# A nanobody against plant SRP19

The target was the signal recognition particle 19 kDa protein (SRP19) of land plants.

Target sequence: MDGGGGGGDLRSSIKKWNVIYPVYINSKKTVAEGRRIASGKACPDPTCVEIADCCHHLKIPHAIELDKAYPRDFFQVGRVRVQLKKEDGSPVNPSIKTKKQLLIQIAELVPKHHGRTKKQEPASSSAAGTSKPGGKGGKKKK

Starting nanobody, numbered sequentially along the chain: QVQLQESGGGLVQAGGSLRLSCAASGSLDDFNILGWYRQAPGKQREFVAISHSFDAGYAGSVKGRFTISRDNAKNTVYLQMNSLEPEDTAVYYCNVWPSLRQYWGQGTQVTVSA

Predicted starting complex, target first:
Amino acid sequence: MDGGGGGGDLRSSIKKWNVIYPVYINSKKTVAEGRRIASGKACPDPTCVEIADCCHHLKIPHAIELDKAYPRDFFQVGRVRVQLKKEDGSPVNPSIKTKKQLLIQIAELVPKHHGRTKKQEPASSSAAGTSKPGGKGGKKKK
Amino acid sequence: QVQLQESGGGLVQAGGSLRLSCAASGSLDDFNILGWYRQAPGKQREFVAISHSFDAGYAGSVKGRFTISRDNAKNTVYLQMNSLEPEDTAVYYCNVWPSLRQYWGQGTQVTVSA
């Protein structure tokens, strides 16, 4: 008798989404280590926070899942769940039909992140996902 | 242009609690990811907590003791810090990610005495 109208919340619905680990697009990793796109299309040392921010820019629904407290490199910890398809099977973003296409677009966007292309704020380079793109290392105080 | 101002730091004895606040000049609904980071003297800035959508993530060293939250009506991000330890002594920074860029506050000092 009790056909309860299940009130699935957003947390249960995202468990069906695709998962992106930072290693998938990391140009400093080999395919054997987990990279899933060509090294020339990848980017160095992406973090899950940067990946999520790129998904936001691309209007891809997403959720960050910081895994357990590994004390090490964010590239091995943390992942982002992403919704590629609507309920009817059509792409959420018409320009992104596959997981690989999304990975490539994220990898193109990560190096364009403001913190990677401009000199870093003083004493702030340790933010999650901050690689040293070169701008900070090339500039000194006068 | 986003401005962030942290407050609520101070001196507290080990085992105590503090609540940090970060007031944003814009609406919190415009930011995808909100976070707290900290930097102790002589160390690199490290991740503490992030808030995104309906979920939050924590560094292992603070999990179970710290809670990030937000009040959209006040455009403010909070960090509730319980069971503080001397190793939590640092300048705490809030951080927001609107899109392809991030903004930082000026920081607030937290000092935990033994």
């Amino acid at each position: 008798m009790d056909g309860g109208g299940g009130g699935g919340d957003l947390r249960s619905s995202i468990k069906k989404w695709n998962v992106i680990y930072p290693v998938y697009i990391n140009s400093k990793k080999t395919v054997a280590e987990g990279r899933r796109i060509a090294s020339g299309k990848a980017c160095p040392d992406p973090t899950c926070v940067e990946i999520a921010d790129c998904c936001h820019h691309l209007k891809i629904p997403h959720a960050i899942e910081l895994d357990k407290a590994y004390p090490r490199d964010f590239f091995q910890v943390g992942r982002v769940r992403v919704q590629l398809k609507k309920e009817d099977g059509s792409p959420v973003n018409p320009s992104i039909k596959t997981k690989k296409q999304l990975l490539i677009q994220i990898a193109e966007l990560v190096p364009k992140h403001h913190g990677r292309t401009k000199k870093q704020e003083p004493a702030s380079s340790s933010a999650a996902g901050t690689s040293k793109p070169g701008g900070k290392g090339g500039k000194k105080k006068k | 242009q986003v401005q962030l101002q942290e407050s609520g730091g101070g001196l507290v004895q080990a085992g105590g609690s503090l609540r940090l606040s970060c007031a944003a000049s814009g609406s919190l609904d415009d930011f995808n990811i909100l976070g707290w980071y900290r930097q102790a003297p002589g160390k690199q800035r490290e991740f503490v907590a992030i808030s995104h959508s309906f979920d939050a993530g924590y560094a292992g060293s603070v999990k179970g003791r710290f809670t990030i939250s937000r009040d959209n009506a006040k455009n403010t991000v909070y960090l509730q810090m319980n069971s503080l330890e001397p190793e939590d002594t640092a300048v705490y920074y809030c951080n927001v990610w609107p899109s392809l860029r991030q903004y930082w506050g000026q920081g607030t000092q937290v000092t935990v005495s033994a």

All structures and outcomes here are model predictions, and none has been tested by experiment.

## CDR2 and CDR3 at the target's strand and helices

In round 1, the model suggested that the CDR2 edit S53T left recognition of the target intact. Serine had grazed target H62, whereas threonine, in a shifted pose, brushed the target's N-terminal glycines. Neither made a substantial contact, and the starting design was kept.

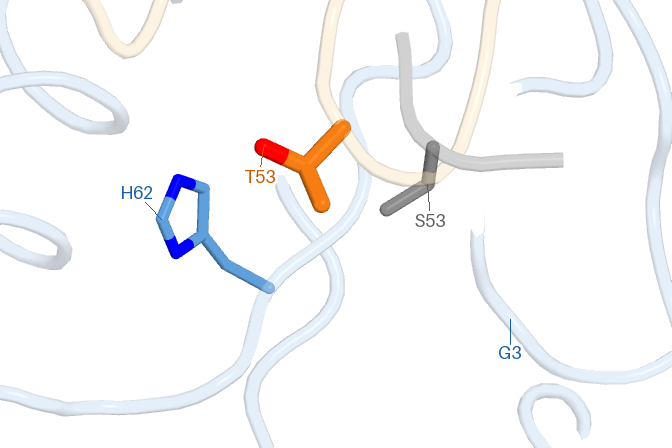
S53T near target G3 and H62, with the old side chain gray, the new one orange and target residues blue. Throughout, dashed lines are the polar contacts of just the one model drawn; the description keeps to bonds found in a majority of the models.

With G57N in CDR2 and S99D in CDR3, the binder was predicted to bind more tightly in round 2. Glycine had hardly reached target L66; asparagine packed against it and hydrogen-bonded to the backbone of target I64. D99 kept serine's hydrogen bond to target H57 and added packing there, although it lay near the like charge of target D53. The new backbone bond was a plausible source of the gain, but neither edit was tested alone. Both were carried forward.

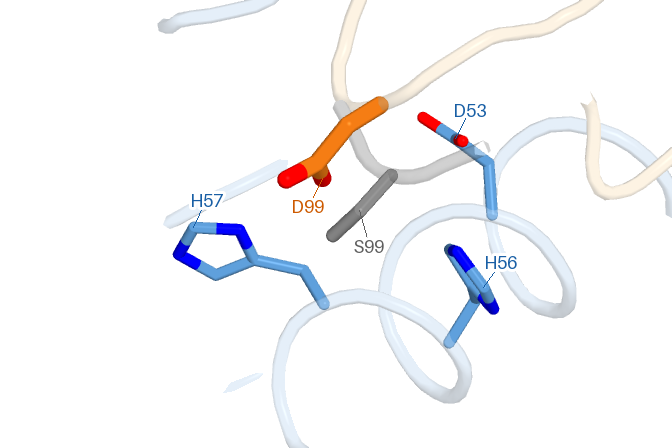
S99D with target D53, H56 and H57.

Carrying D55G in CDR2 with P98R and R101P in CDR3, the round 3 binder was greatly impaired in predicted binding. Binder D55 had formed a salt bridge with target R11, R101 had hydrogen-bonded to and packed against target H114, and P98 had only skimmed the surface. The variant could not be placed reliably, so its contacts were unknown. Losing two polar interactions while moving a proline within CDR3 may have been too disruptive.

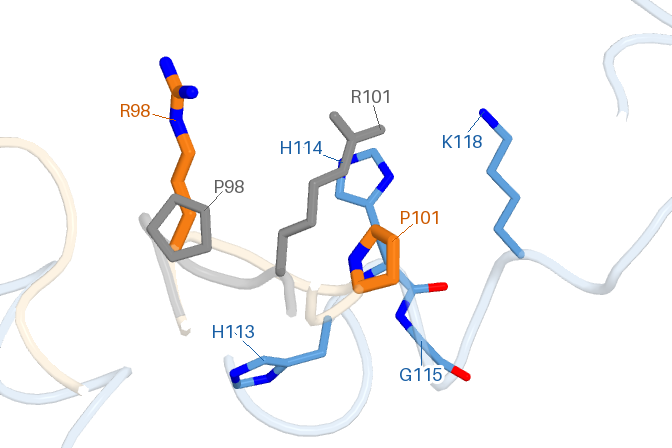
R101P and P98R laid onto the earlier pose, with target H113, H114, G115 and K118.

## CDR1 and the neighboring loops

Round 4 combined N32G in CDR1 with S53Q and N57G, giving what was likely a poorer binder than the best design so far. Binder N32 had packed on target H56 and hydrogen-bonded to H62, but glycine only grazed H56. Reverting position 57 removed the bond to the target's I64 backbone, while position 53 stayed out of steady contact. The pose shifted, and framework F47 lost its packing on target L66. Removing the two asparagine side chains seemed the likeliest cause.

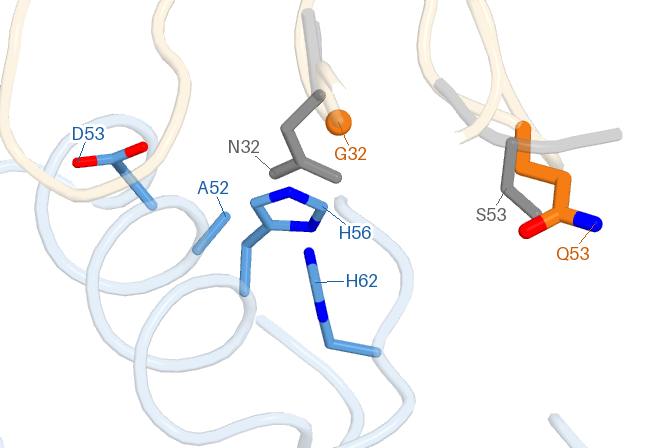
N32G and S53Q with target A52, D53, H56 and H62.

Per the model, D99E and L100R in round 5 probably impaired recognition severely. Binder D99 had engaged target H57, while L100 had packed against H57 and L109 and used its backbone to bond with D53 and H114. No dependable pose emerged for the variant. A long, charged arginine may have fitted the leucine's partly hydrophobic site badly, though the glutamate could also have contributed.

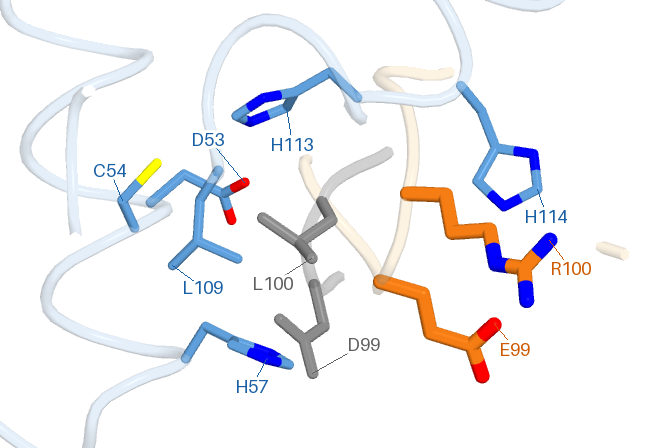
L100R and D99E laid onto the earlier pose, with target D53, C54, H57, L109, H113 and H114.

With F54L, D99A and R101H, the binder appeared in the model to bind less tightly in round 6. Neither residue at position 54 made steady contact. Alanine gave up the hydrogen bond and packing with target H57, and H101 still packed on target H114 but no longer bonded to it. As the pose moved, binder N32 and D55 also lost their links to target H62 and R11. These combined polar losses may have accounted for the decline.

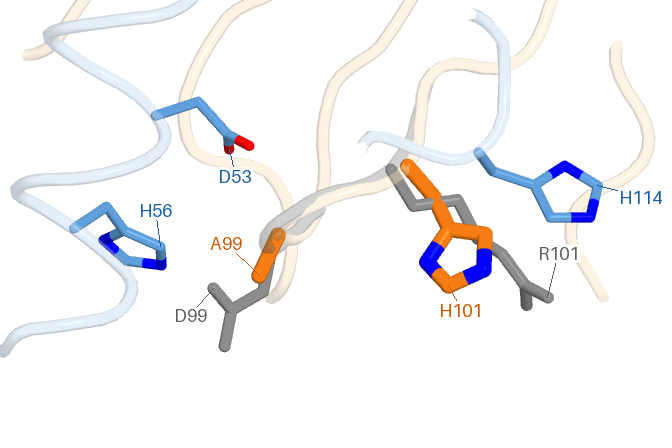
R101H and D99A with target D53, H56 and H114, the old binder laid onto the new pose.

## CDR2 along the target's strand

Carrying H52N, D55T and P98L, the round 7 binder was improved in predicted binding. Binder H52 had bonded to target H62 and packed on H62 and I64; asparagine instead bonded to the backbone of H62. T55 traded the salt bridge with target R11 for a bond to the backbone of I64. L98, like proline, made only glancing contact. In the shifted pose, binder F54 packed on target W17, and D99 no longer crowded target D53. Short polar side chains seemed well suited to the strand's exposed backbone, although no single edit could be credited. All three were retained.

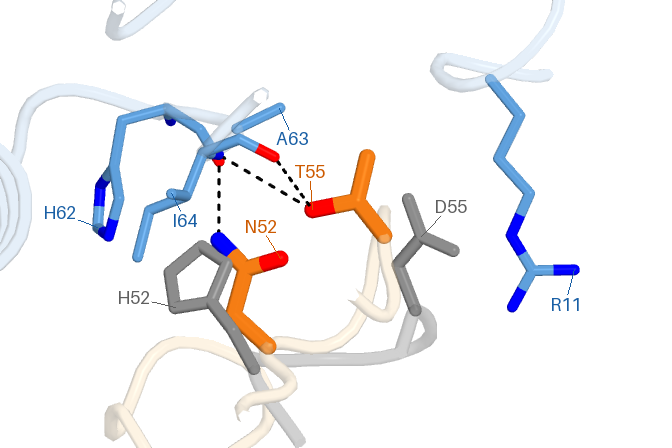
H52N and D55T with target R11, H62, A63 and I64.

F54S and N57I, in round 8, yielded a binder expected to be poorer than the best design so far. Serine lost the phenylalanine's packing on target L10 and W17. Isoleucine still packed on target I64 and L66, but its side chain could not reproduce asparagine's bonds to their backbone. Binder N52 and T55 lost their strand bonds too, suggesting that the CDR2 contacts supported one another.

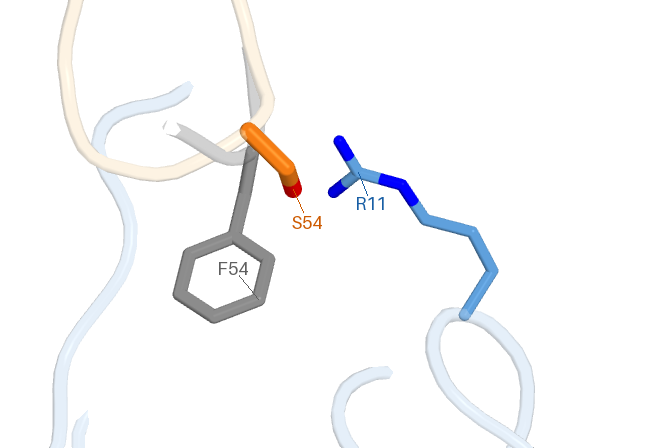
F54S with target R11, the old binder laid onto the new pose.

## The tips of CDR3 and CDR2

In round 9, the model indicated that L100H probably impaired recognition. Histidine kept the backbone bond to target H114, bonded to D53 and packed on H57 and H113, but lost leucine's packing on L109. Binder D99 also lost its bond to target H57. This single edit suggested that the site preferred a nonpolar side chain, consistent with round 5.

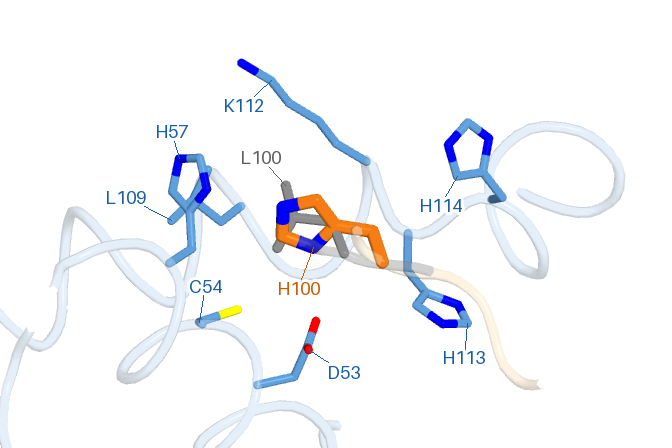
L100H with target D53, C54, H57, L109, K112, H113 and H114.

With S53D in round 10, the binder was predicted to bind about as tightly. Neither serine nor aspartate held a steady contact, so the added charge apparently had little to act on. Binder F54 slipped off target L10 without evident cost, and the edit was not kept.

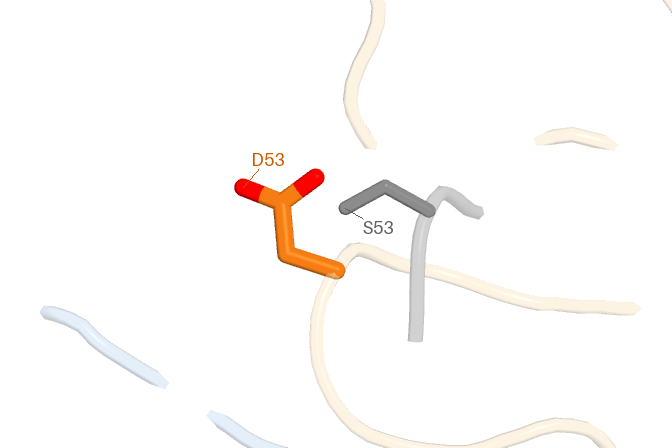
S53D, with no target residue close enough to be drawn.

Carrying F54H and D99Q, the round 11 binder was essentially unchanged in predicted binding. Histidine kept a ring against target W17 and exchanged packing on L10 for A63. Glutamine lost the bond to target H57 and only brushed D53 and H114. Unless the edits offset each other, another ring could serve at position 54 and the H57 bond was dispensable. Neither edit was adopted.

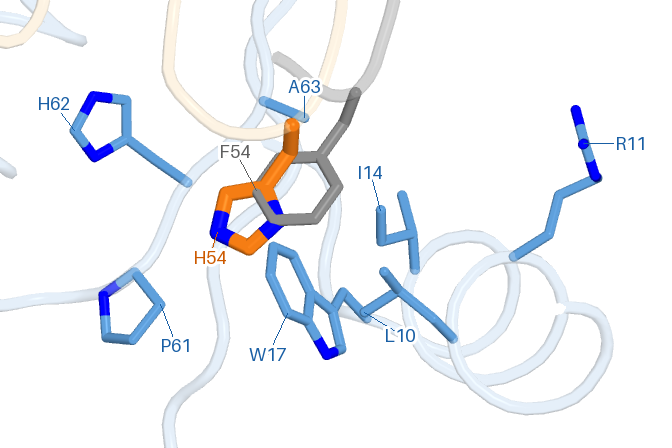
F54H with target L10, R11, I14, W17, P61, H62 and A63.

Round 12 introduced S53N, computed to be on par with the best design so far. Like serine, asparagine found no lasting partner on the target, and serine stayed.

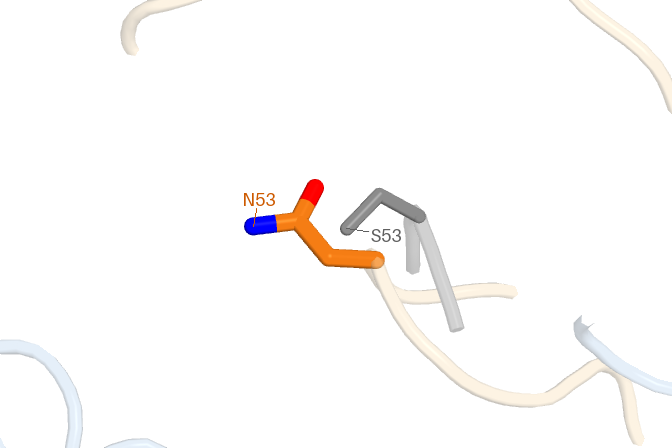
S53N, the old binder laid onto the new pose, with no target residue close enough to be drawn.

## Beside the strand and the acidic helix

Per the model, N52T in round 13 probably left recognition intact. The bond to the backbone of target H62 gave way to packing on I64, and binder T55 gained packing on target R11. The new contacts may have compensated for the lost bond. Asparagine was kept.

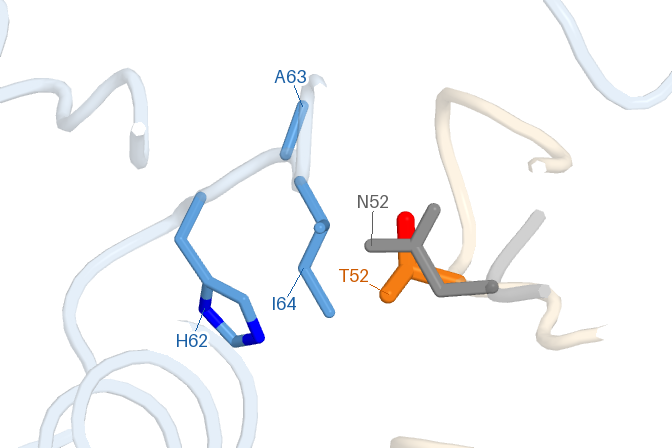
N52T with target H62, A63 and I64.

With L98S in round 14, modelled binding appeared about as tight. Leucine had grazed target D53 and H56, and serine grazed only D53, so little contact was at stake. Leucine remained.

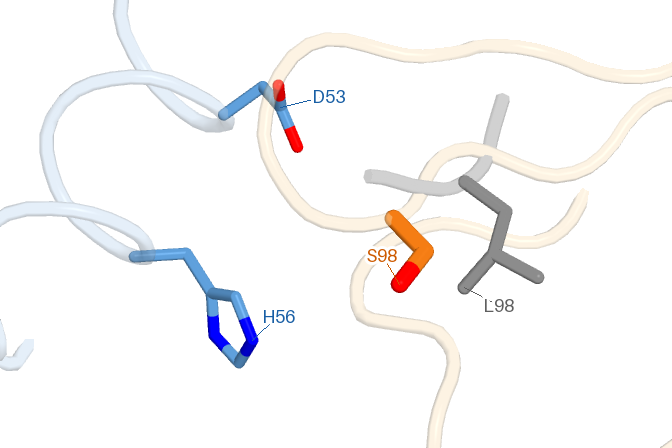
L98S with target D53 and H56.

Carrying W97R in CDR3, the round 15 binder was improved in predicted binding. Tryptophan had packed on target V49, E50, D53 and H113. Arginine kept the V49 contact and formed a salt bridge with D53. Binder L100 exchanged its backbone bond to target D53 for packing on D53 and K112, and D99 lost its bond to target H57. On this acidic stretch of helix, a complementary charge apparently outweighed the broad aromatic contact. The edit was kept.

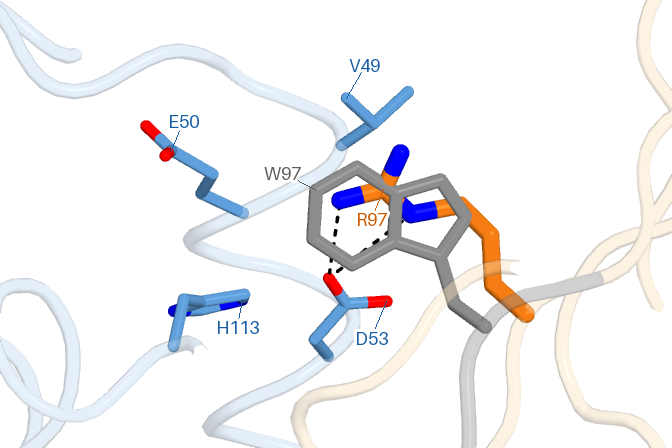
W97R with target V49, E50, D53 and H113.

## What the target wants

The best design overall carried H52N, D55T, G57N, W97R, P98L and S99D. It had a confidently modelled interface and was predicted to bind far better than the starting nanobody.

Final sequence: QVQLQESGGGLVQAGGSLRLSCAASGSLDDFNILGWYRQAPGKQREFVAISNSFTANYAGSVKGRFTISRDNAKNTVYLQMNSLEPEDTAVYYCNVRLDLRQYWGQGTQVTVSA

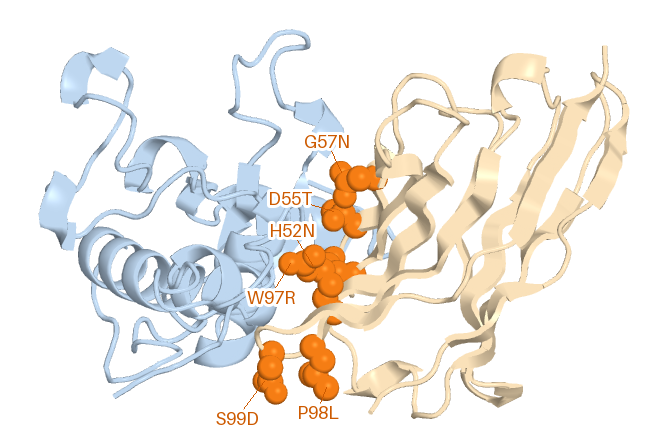
The final complex, with the target pale blue, the binder pale orange and the side chains that differ from the start as orange spheres.

Along the target's H62–L66 strand, the predictions favored short polar side chains that bond to backbone: binder N52, T55 and N57, with threonine also acceptable at 52. Binder I33, F47 and I50, never edited, supplied hydrophobic packing on target V49, I64 and L66. Binder N32 linked target A52, H56 and H62, and a ring at position 54 covered target W17.

In CDR3, the predictions favored arginine at 97 opposite target D53, which was the only gain traced to a single edit. They also favored leucine at 100, with R101 bonding to target H114. Binder position 53 tolerated several small polar residues, position 98 accepted serine, and the bonds to target R11 and H57 could be given up.

The predictions argued against histidine at 100. With less certainty, because these edits came in combinations, they also disfavored arginine at 100, replacing R101, serine at 54, and removing the hydrogen-bonding side chains at 32 and 57.